Nanobody swaps against the bacterial molybdopterin biosynthesis protein Mog

Target sequence: MTGSHPQSTIPACVITVSDRCWRGEAEDLSGPLAARLLADYGIDASLLLVPDELEAIQEAIVSASKEGARLVFTTGGTGLAPRDVTPEATEALLSTRIHGLEDAMRRAGEGHAPAAALSRGLVGVTSRAPGGVLVVNAPGSSGGVKDAVGVIGPLVAHILDQLAGGDHPR

Starting nanobody, numbered sequentially along the chain: EVQLVESGGGLVQPGGSLRLSCAASDYTLSIYSIGWYRQAPGKGREFVAAIFRSGSTDYADSVKGRFTISRDNSKNTVYLQMNSLRAEDTAVYYCAARRYTPPSKPYWGQGTQVTVSS

Computed backbone of the complex, before any changes:
């Protein structure tokens, strides 16, 4: 059964960054939401939960990449709170940032939440070689997750095609 | 398959101290973040303390200043020093080892009983 429905999906990992969820003091709502929304774009995401610890976030991104994720989507830790370190953890792992997507995600949120402009989330790739991994930092709120998936979801396959050195069909 | 083994529980008077240990025979605990959790009768399991791979630590508000988590990599053991114990600290204490790798699940010990009674 081929041709009428894609049989392949893009493997991904959704990482929730939250001290309270990691401790078991809050339920993780944003990670499962992100995975559900990403599925609409043919992206099959596993879930992972880490504390707001720089080395934990970095290990999670690296490990997901080594396990075959082509997209690593984080939610949480992108604001100005003292323990918000997801951008710093992520920046060290990126070879190339996609500043236009960072801006587009903030702009998508500003239409209904002016505080979206405060997000420090990054978007980039770990390498511009065929094995490169797209990393996206979304805010921890459900609205921030929806905005981020709406912006990047339509583009993930195209970005991965570019990393593979494709001729940009279409 | 490899179990974490907690030890050091027991009966102690209020104001007393106990030191819990969490060890594994076949795993190097230094590559894990180790958490202590506790479960009192009729309650859910609650967070007590954690030590991360970086060496940083975190504590539940109810135990800050009284409990200290530490790691001795040469003995492949994590300790929970519990001072100024109170009746509300009575619970089964579990250690959990986690890596930040998908798919991941924590490894749990079988628990050790701590009873604080006057």
């Amino acid at each position: 059964m081929t041709g009428s429905h894609p049989q392949s999906t893009i493997p991904a990992c959704v990482i929730t960054v939250s001290d309270r969820c990691w401790r078991g003091e809050a339920e993780d709502l944003s990670g499962p939401l992100a995975a559900r929304l990403l599925a609409d774009y043919g992206i099959d995401a596993s879930l992972l939960l880490v504390p707001d610890e720089l080395e934990a976030i970095q290990e999670a991104i690296v490990s997901a990449s080594k396990e075959g994720a082509r997209l690593v989507f984080t939610t949480g830790g992108t604001g100005l709170a003292p323990r918000d370190v997801t951008p710093e953890a992520t920046e060290a792992l990126l070879s190339t940032r996609i500043h236009g997507l960072e801006d587009a995600m903030r702009r998508a949120g500003e239409g209904h939440a002016p505080a979206a402009a405060l997000s420090r989330g990054l978007v980039g790739v770990t390498s511009r070689a065929p094995g490169g991994v797209l990393v996206v930092n979304a805010p921890g709120s459900s609205g921030g997750v929806k905005d981020a998936v709406g912006v990047i979801g339509p583009l993930v396959a195209h970005i991965l095609d570019q990393l593979a050195g494709g001729d940009h069909p279409r | 398959e490899v179990q974490l083994v907690e030890s050091g529980g027991g009966l102690v008077q209020p104001g007393g101290s106990l030191r819990l240990s969490c060890a594994a025979s076949d795993y190097t605990l230094s590559i894990y973040s180790i958490g202590w959790y506790r479960q009192a009768p009729g309650k859910g399991r609650e967070f007590v303390a954690a030590i991360f791979r970086s060496g940083s630590t975190d504590y539940a508000d109810s135990v800050k200043g009284r409990f200290t988590i530490s790691r001795d990599n040469s003995k492949n053991t994590v300790y929970l020093q519990m001072n100024s114990l109170r009746a509300e600290d009575t619970a089964v204490y579990y250690c959990a080892a986690r890596r930040y790798t998908p798919p991941s699940k924590p490894y749990w010990g079988q628990g050790t009983q701590v009873t604080v009674s006057s």

All structures and binding effects here come from predicted complexes and their computed interfaces, not from measurement.

Round 1. In the nanobody's CDR3, Tyr100 rests on target Val50, Pro51, Ala56, Glu59 and Ala60, and Thr101 on target Ser63. What do p.Tyr100Leu and p.Thr101Asp do together? Result: The design ranks far worse and has no reliable docking position, so the starting sequence remains the template, the best design so far. Losing the broad ring may be costly, as may adding an acid near target Glu59.

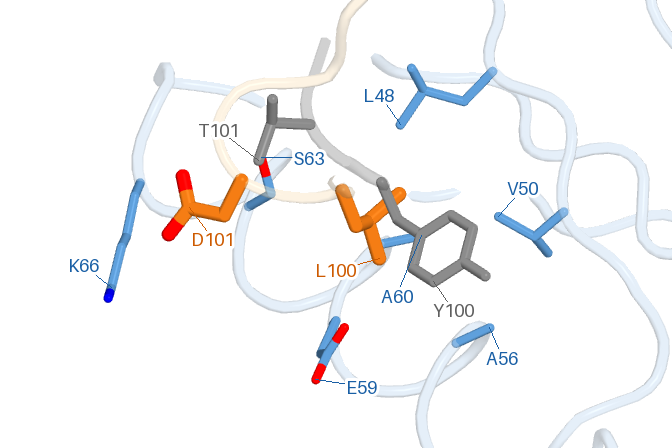
Swaps p.Tyr100Leu and p.Thr101Asp near target Val50, Ala56, Glu59 and Ser63, with old side chains gray, new ones orange and target residues blue. These views use one predicted model apiece and draw its polar contacts as dashes; the discussion ignores those that don't recur across predictions.

Round 2. Ser33 in CDR1 grazes target Trp22, while Phe52 in CDR2 lies against target Trp22, Pro51 and Glu53. How do p.Ser33Ala and p.Phe52Pro fare? Result: Computed binding goes down sharply, and the template stays. The model cannot place this variant with confidence. Proline is the likelier culprit, since it removes an aromatic face and constrains the backbone.

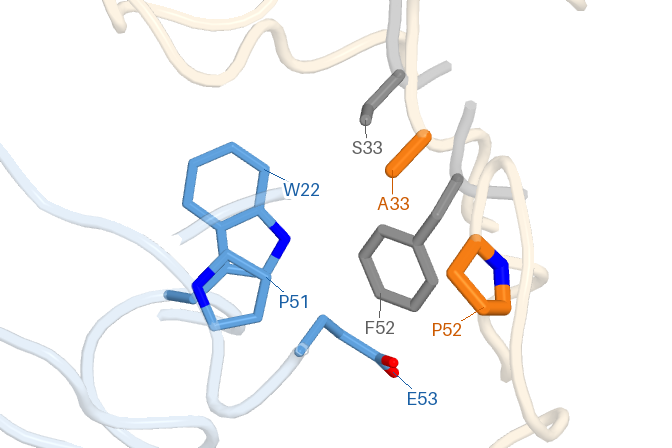
Swaps p.Ser33Ala and p.Phe52Pro with target Trp22, Pro51 and Glu53.

Round 3. Arg53 in CDR2 leans on target Glu59 and forms a salt bridge with it. What follows from p.Arg53Thr? Result: The variant is predicted to bind more tightly and becomes the template. Thr53 only brushes target Glu55, but its neighbor Ser54 gains a hydrogen bond to target Glu53. An exposed salt bridge often earns little, and a shorter side chain may let the loop settle better.

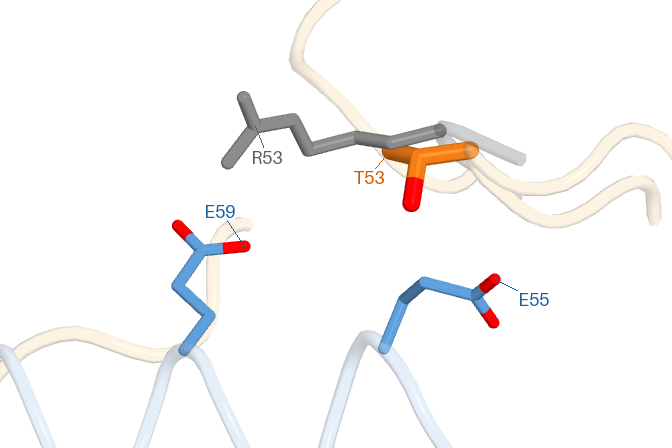
Swap p.Arg53Thr with target Glu55 and Glu59.

Round 4. Pro102 in CDR3 touches target Leu48, Ser63 and Glu67, and Ser33 sits at the edge of target Trp22. What comes of p.Ser33Ala with p.Pro102Leu? Result: The pair is predicted to be advantageous, and both swaps enter the template. Ala33 packs against target Trp22, and Leu102 against target Leu48. The nanobody's Thr101 now reaches target Glu59, and its Ser104 reaches target Leu48. Both new side chains plausibly suit their nonpolar partners, though this round cannot divide the credit.

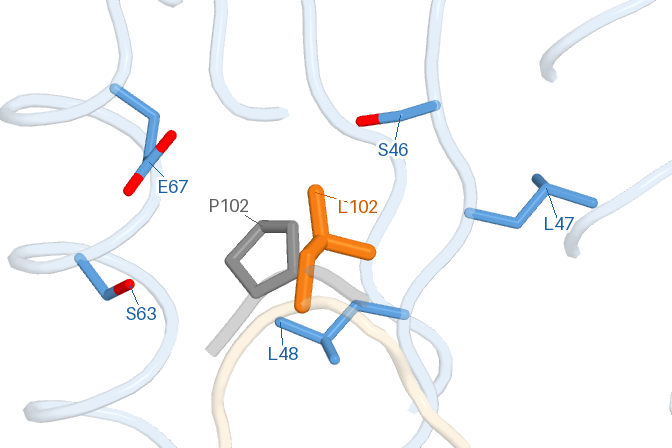
Swap p.Pro102Leu with target Leu48, Ser63 and Glu67.

Round 5. Thr53 lightly touches target Glu55, and Ser54 hydrogen-bonds to target Glu53. How does CDR2 respond to p.Thr53Lys and p.Ser54Ala? Result: This version ranks worse and is set aside. Lys53 forms a salt bridge with target Glu59, while the nanobody's Arg99 loses its own bridge to that residue. Ala54 rests on target Glu55 but has no hydroxyl to offer. The lysine may simply trade one charge pair for another.

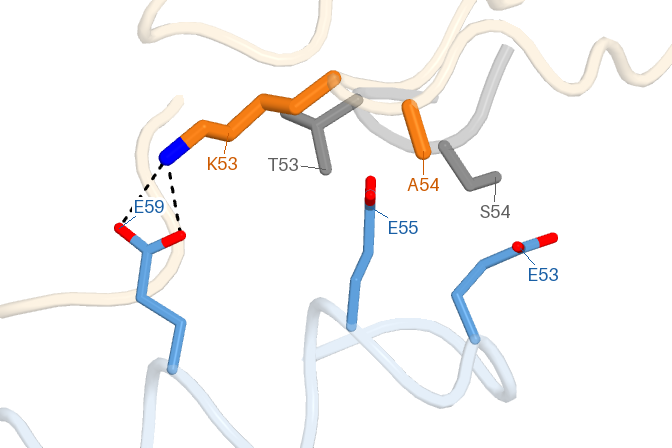
Swaps p.Thr53Lys and p.Ser54Ala with target Glu53, Glu55 and Glu59.

Round 6. In CDR3, Arg98 lies against target Trp22, and Arg99 pairs with target Glu59. What is the effect of p.Arg98His and p.Arg99Asn? Result: Computed binding goes down, so both arginines stay. His98 still meets target Trp22, but Asn99 has no lasting partner. The nanobody's Ser54 gains a backbone hydrogen bond to target Glu55, while its framework Tyr37 loses one to the backbone of target Arg23. Shedding positive charge probably suits this acidic surface poorly.

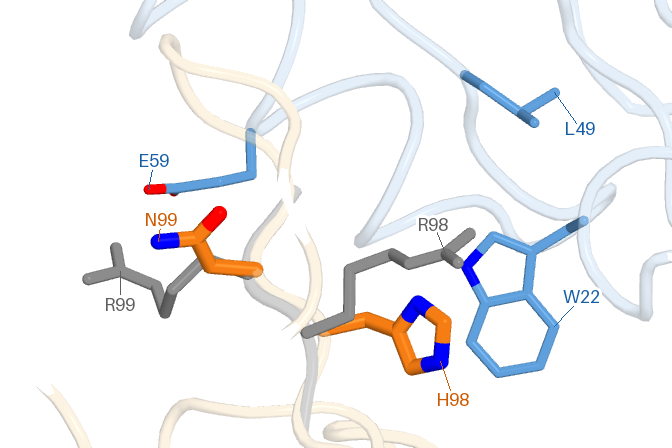
Swaps p.Arg98His and p.Arg99Asn with target Trp22 and Glu59.

Round 7. Phe52 covers target Trp22, Pro51 and Glu53, and Asp58 in CDR2 forms a salt bridge with target Arg23. Where do p.Phe52Leu and p.Asp58Asn lead? Result: The variant is predicted to bind far more weakly and is dropped. Leu52 misses target Pro51, and neutral Asn58 touches target Arg23 without a charge pair. The nanobody's Tyr37 and Tyr59 also lose their hydrogen bonds to that arginine, suggesting that the whole patch loosens.

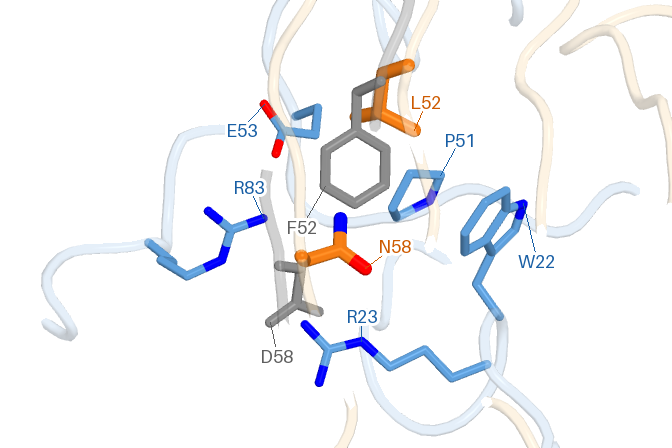
Swaps p.Phe52Leu and p.Asp58Asn with target Trp22, Arg23, Pro51 and Glu53.

Round 8. Leu102 sits against Leu48 on a target strand. What happens when p.Leu102Pro restores the original residue? Result: The reversal ranks worse, and leucine is kept. Pro102 still touches target Leu48, but the nanobody's Thr101 leaves target Glu59 and its Tyr37 loses the bond to target Arg23. This lone swap shows that Leu102 helps in the predictions, perhaps because a less rigid loop seats better.

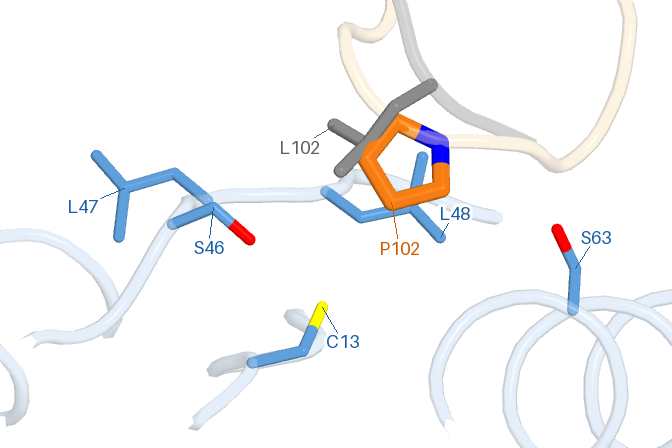
Swap p.Leu102Pro with target Leu48 and Ser63.

Round 9. Phe52 contacts target Trp22, Pro51 and Glu53, while Ser104 in CDR3 touches target Leu48 and hydrogen-bonds to the backbone of target Leu49. What do p.Phe52Val and p.Ser104Asn bring? Result: Together they are predicted to be damaging, and neither is adopted. Asn104 keeps the backbone bond and also packs against target Leu49. Val52 makes no stable contact, and nearby Ser54 and Ser56 lose their bonds to target Glu53. Valine seems too short to fill the ring's place.

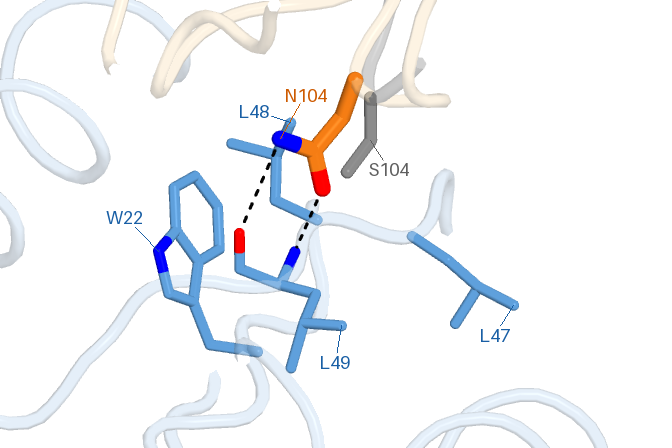
Swap p.Ser104Asn with target Leu48 and Leu49.

Round 10. Tyr100 spans target Val50, Pro51, Ala56 and Glu59, and Thr101 meets target Glu59 and Ser63. How does p.Tyr100Leu fare alongside p.Thr101Ser? Result: Computed binding falls steeply, leaving the template unchanged. Leu100 keeps target Ala56 and makes a backbone hydrogen bond to target Trp22, while Ser101 only skims the surface. The nanobody's Leu102 moves from target Leu48 to Trp22, and its Asp58 ends up near the like-charged target Asp19. The binder appears to slip out of position.

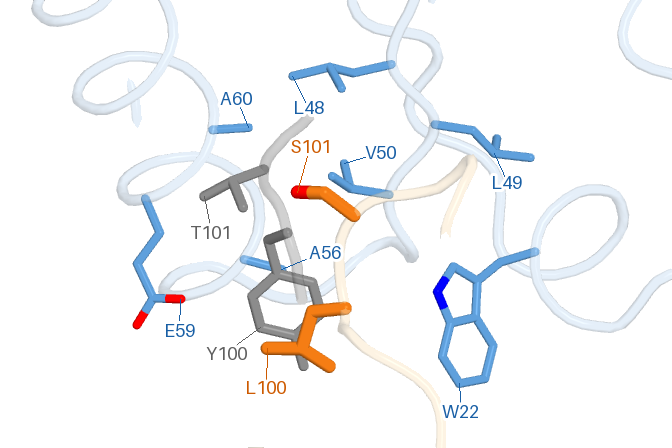
Swaps p.Tyr100Leu and p.Thr101Ser with target Trp22, Val50, Ala56 and Glu59.

Round 11. Tyr100 bridges target Val50 and Pro51 and the helix carrying Ala56 and Glu59. What does p.Tyr100Asp do alone? Result: It ranks far worse and is discarded. Asp100 touches target Ala56 and makes a backbone hydrogen bond to target Trp22, while the nanobody's Thr101 shifts from the helix to target Leu48 and Val50. A small acid is probably a poor match for a largely nonpolar patch bordered by glutamates.

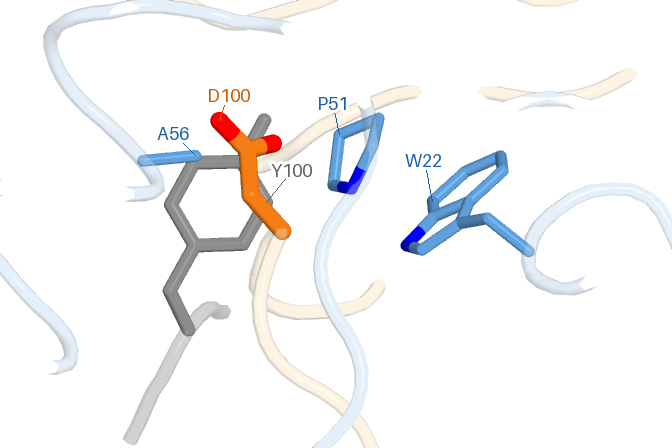
Overlay for p.Tyr100Asp with target Trp22, Pro51 and Ala56.

Round 12. Tyr100 touches the acidic target Glu59 as well as Val50, Pro51 and Ala56. What about p.Tyr100Arg? Result: The swap is predicted to be severely damaging, and tyrosine stays. No dependable complex emerges. With both charges faring badly, the position seems to depend on ring shape and packing more than on charge pairing.

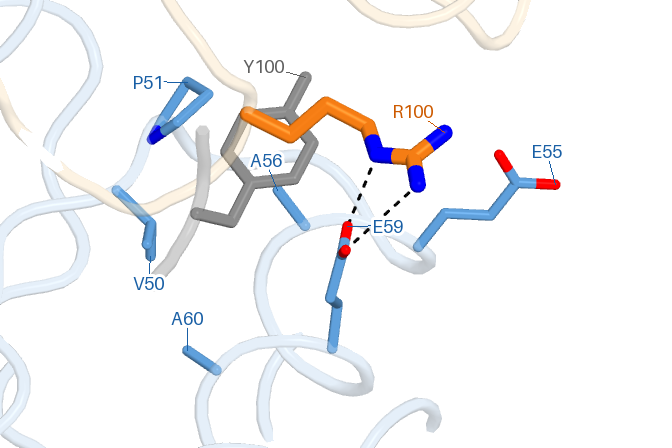
Swap p.Tyr100Arg with target Val50, Pro51, Ala56 and Glu59.

Round 13. Phe52 rests on target Trp22, Pro51 and Glu53, and Thr101 on target Glu59 and Ser63. How do p.Phe52Arg and p.Thr101Phe perform? Result: Predicted binding is far weaker, and the template holds. The binder's placement is too uncertain to read contacts from. Arginine may fit the ring's site badly, or phenylalanine may crowd the target helix.

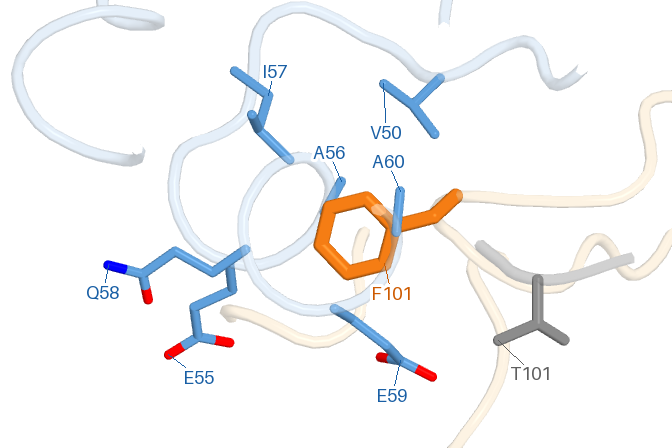
Overlay for p.Thr101Phe with target Ala56, Glu59 and Ala60.

Round 14. Arg98 flanks target Trp22, and Tyr100 covers target Val50, Pro51, Ala56 and Glu59. What results from p.Arg98Trp with p.Tyr100Gly? Result: The pair ranks far worse, has no trustworthy binding arrangement and is rejected. Glycine leaves nothing to cover the tyrosine's patch, which could explain the drop, so little can be concluded about Trp98.

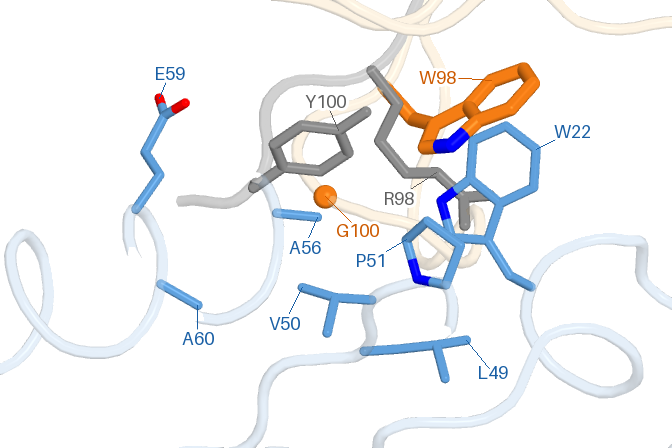
Overlay for p.Arg98Trp and p.Tyr100Gly with target Trp22, Val50, Pro51 and Ala56.

Round 15. Phe52 meets target Trp22, Pro51 and Glu53, and Ser104 meets target Leu48 and the Leu49 backbone. What do p.Phe52His and p.Ser104Asn do together? Result: Computed binding goes up, and both swaps join the template. Each new residue keeps its predecessor's contacts, and the nanobody's Ser54 even loses its bond to target Glu53, so the contacts do not explain the gain. Round 9 also has Asn104, so histidine outperforms valine here, plausibly as a flat ring whose polarity suits the neighboring glutamate.

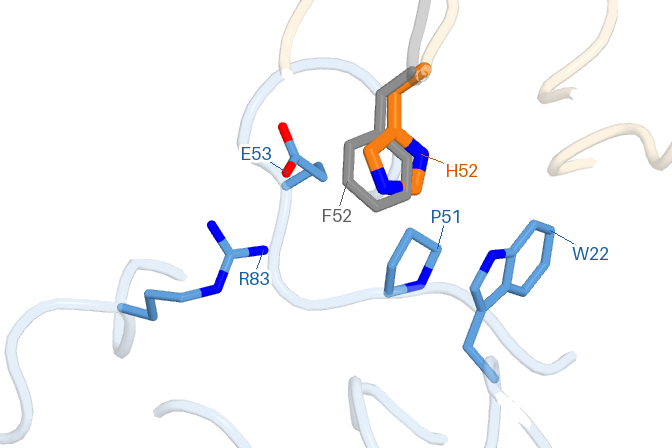
Swap p.Phe52His with target Trp22, Pro51 and Glu53.

Round 16. Ser54 now just brushes target Glu53 and Glu55, and Arg98 lies on target Trp22. How do p.Ser54Glu and p.Arg98Lys compare? Result: The variant is predicted to bind more weakly and is not kept. Lys98 stays on target Trp22 and adds a hydrogen bond to its backbone, while Glu54 presses against target Glu55. Repulsion between the acids may outweigh that bond, or lysine may stack less well than arginine.

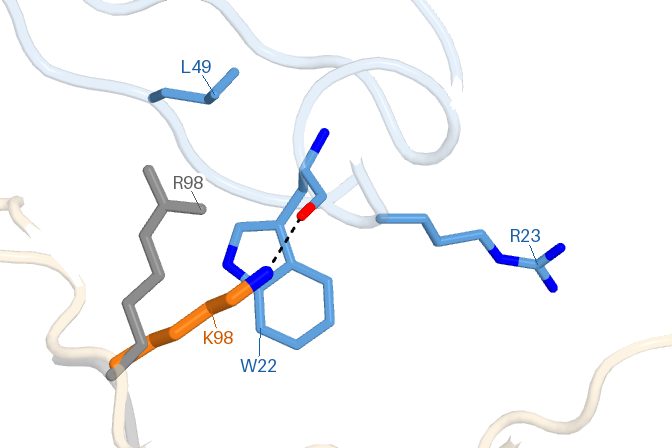
Swap p.Arg98Lys with target Trp22 and Arg23.

Round 17. Ser56 in CDR2 hydrogen-bonds to target Glu53, and Tyr100 now touches target Trp22, Pro51, Ala56 and Glu59. What is the outcome of p.Ser56Thr with p.Tyr100Phe? Result: The design ranks far worse, so the template stands. Phe100 keeps the tyrosine's contacts and adds target Val50, while Thr56 touches target Glu53 without the hydrogen bond. That lost bond or the missing tyrosine hydroxyl may matter, but the contacts hardly account for so large a drop.

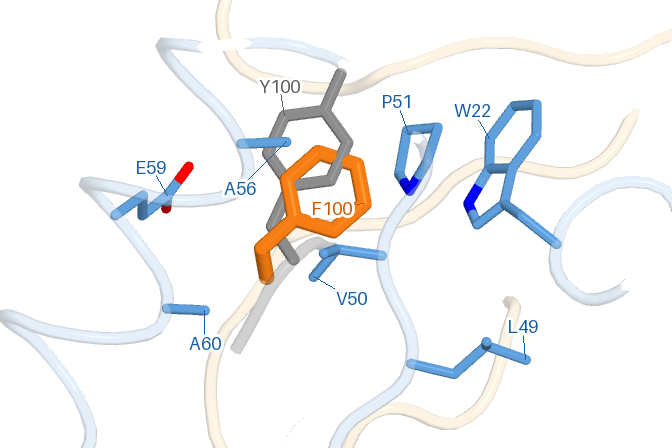
Swap p.Tyr100Phe with target Trp22, Val50, Pro51, Ala56 and Glu59.

Round 18. Asp58 pairs with target Arg23, and Asn104 touches target Leu48 and bonds to the Leu49 backbone. What follows from p.Asp58Pro and p.Asn104Ser? Result: Computed binding goes down, and neither swap is retained. Pro58 scarcely reaches target Arg23, and neighboring Tyr59 loses its backbone bond to it. Ser104 only grazes target Leu47 and Leu48. Loosening both sites apparently outweighs new contacts elsewhere, such as framework Phe47 on target Glu25.

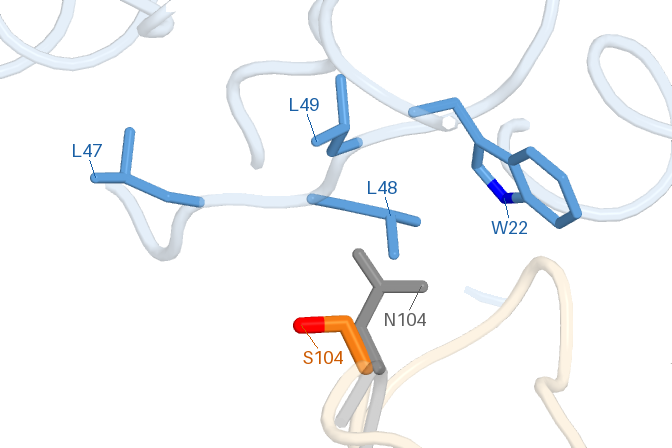
Swap p.Asn104Ser with target Leu47, Leu48 and Leu49.

The best design overall comes from round 15 and carries p.Ser33Ala, p.Phe52His, p.Arg53Thr, p.Pro102Leu and p.Ser104Asn. It ranks far better than the start, and its interface is predicted with confidence.

Final nanobody: EVQLVESGGGLVQPGGSLRLSCAASDYTLSIYAIGWYRQAPGKGREFVAAIHTSGSTDYADSVKGRFTISRDNSKNTVYLQMNSLRAEDTAVYYCAARRYTLPNKPYWGQGTQVTVSS

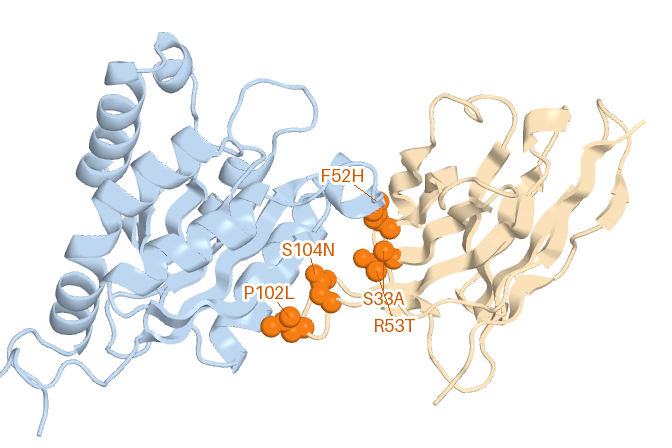
The final complex, with the target pale blue, the nanobody pale orange and side chains that differ from the start as orange spheres.

What does this target want from a binder? The predictions favor surrounding target Trp22 with the nanobody's small Ala33, long cationic Arg98 and flat rings at 52 and 100. His52 also reaches target Pro51 and Glu53, and Tyr100 extends over target Pro51, Ala56 and Glu59. Every design that replaces this tyrosine ranks far worse, though only the aspartate and arginine swaps are tested alone.

Around that core, the predictions favor an acid at 58 to pair with target Arg23, supported by the nanobody's Tyr37, Phe47 and Tyr59. Ser56 supplies a hydrogen bond to target Glu53, and compact Thr101 fits against the target helix. Target Leu48 is best met by a nonpolar leucine at 102, with polar Asn104 bonding to the backbone of target Leu49.

The predictions disfavor charge at binder position 100, proline at 102 and a long cation at 53, even one that forms a salt bridge. On the weaker evidence of paired swaps, they also disfavor nonaromatic residues at 52, an acid at 54 beside the target's glutamates, and losing the charge at 58 or the arginines at 98 and 99.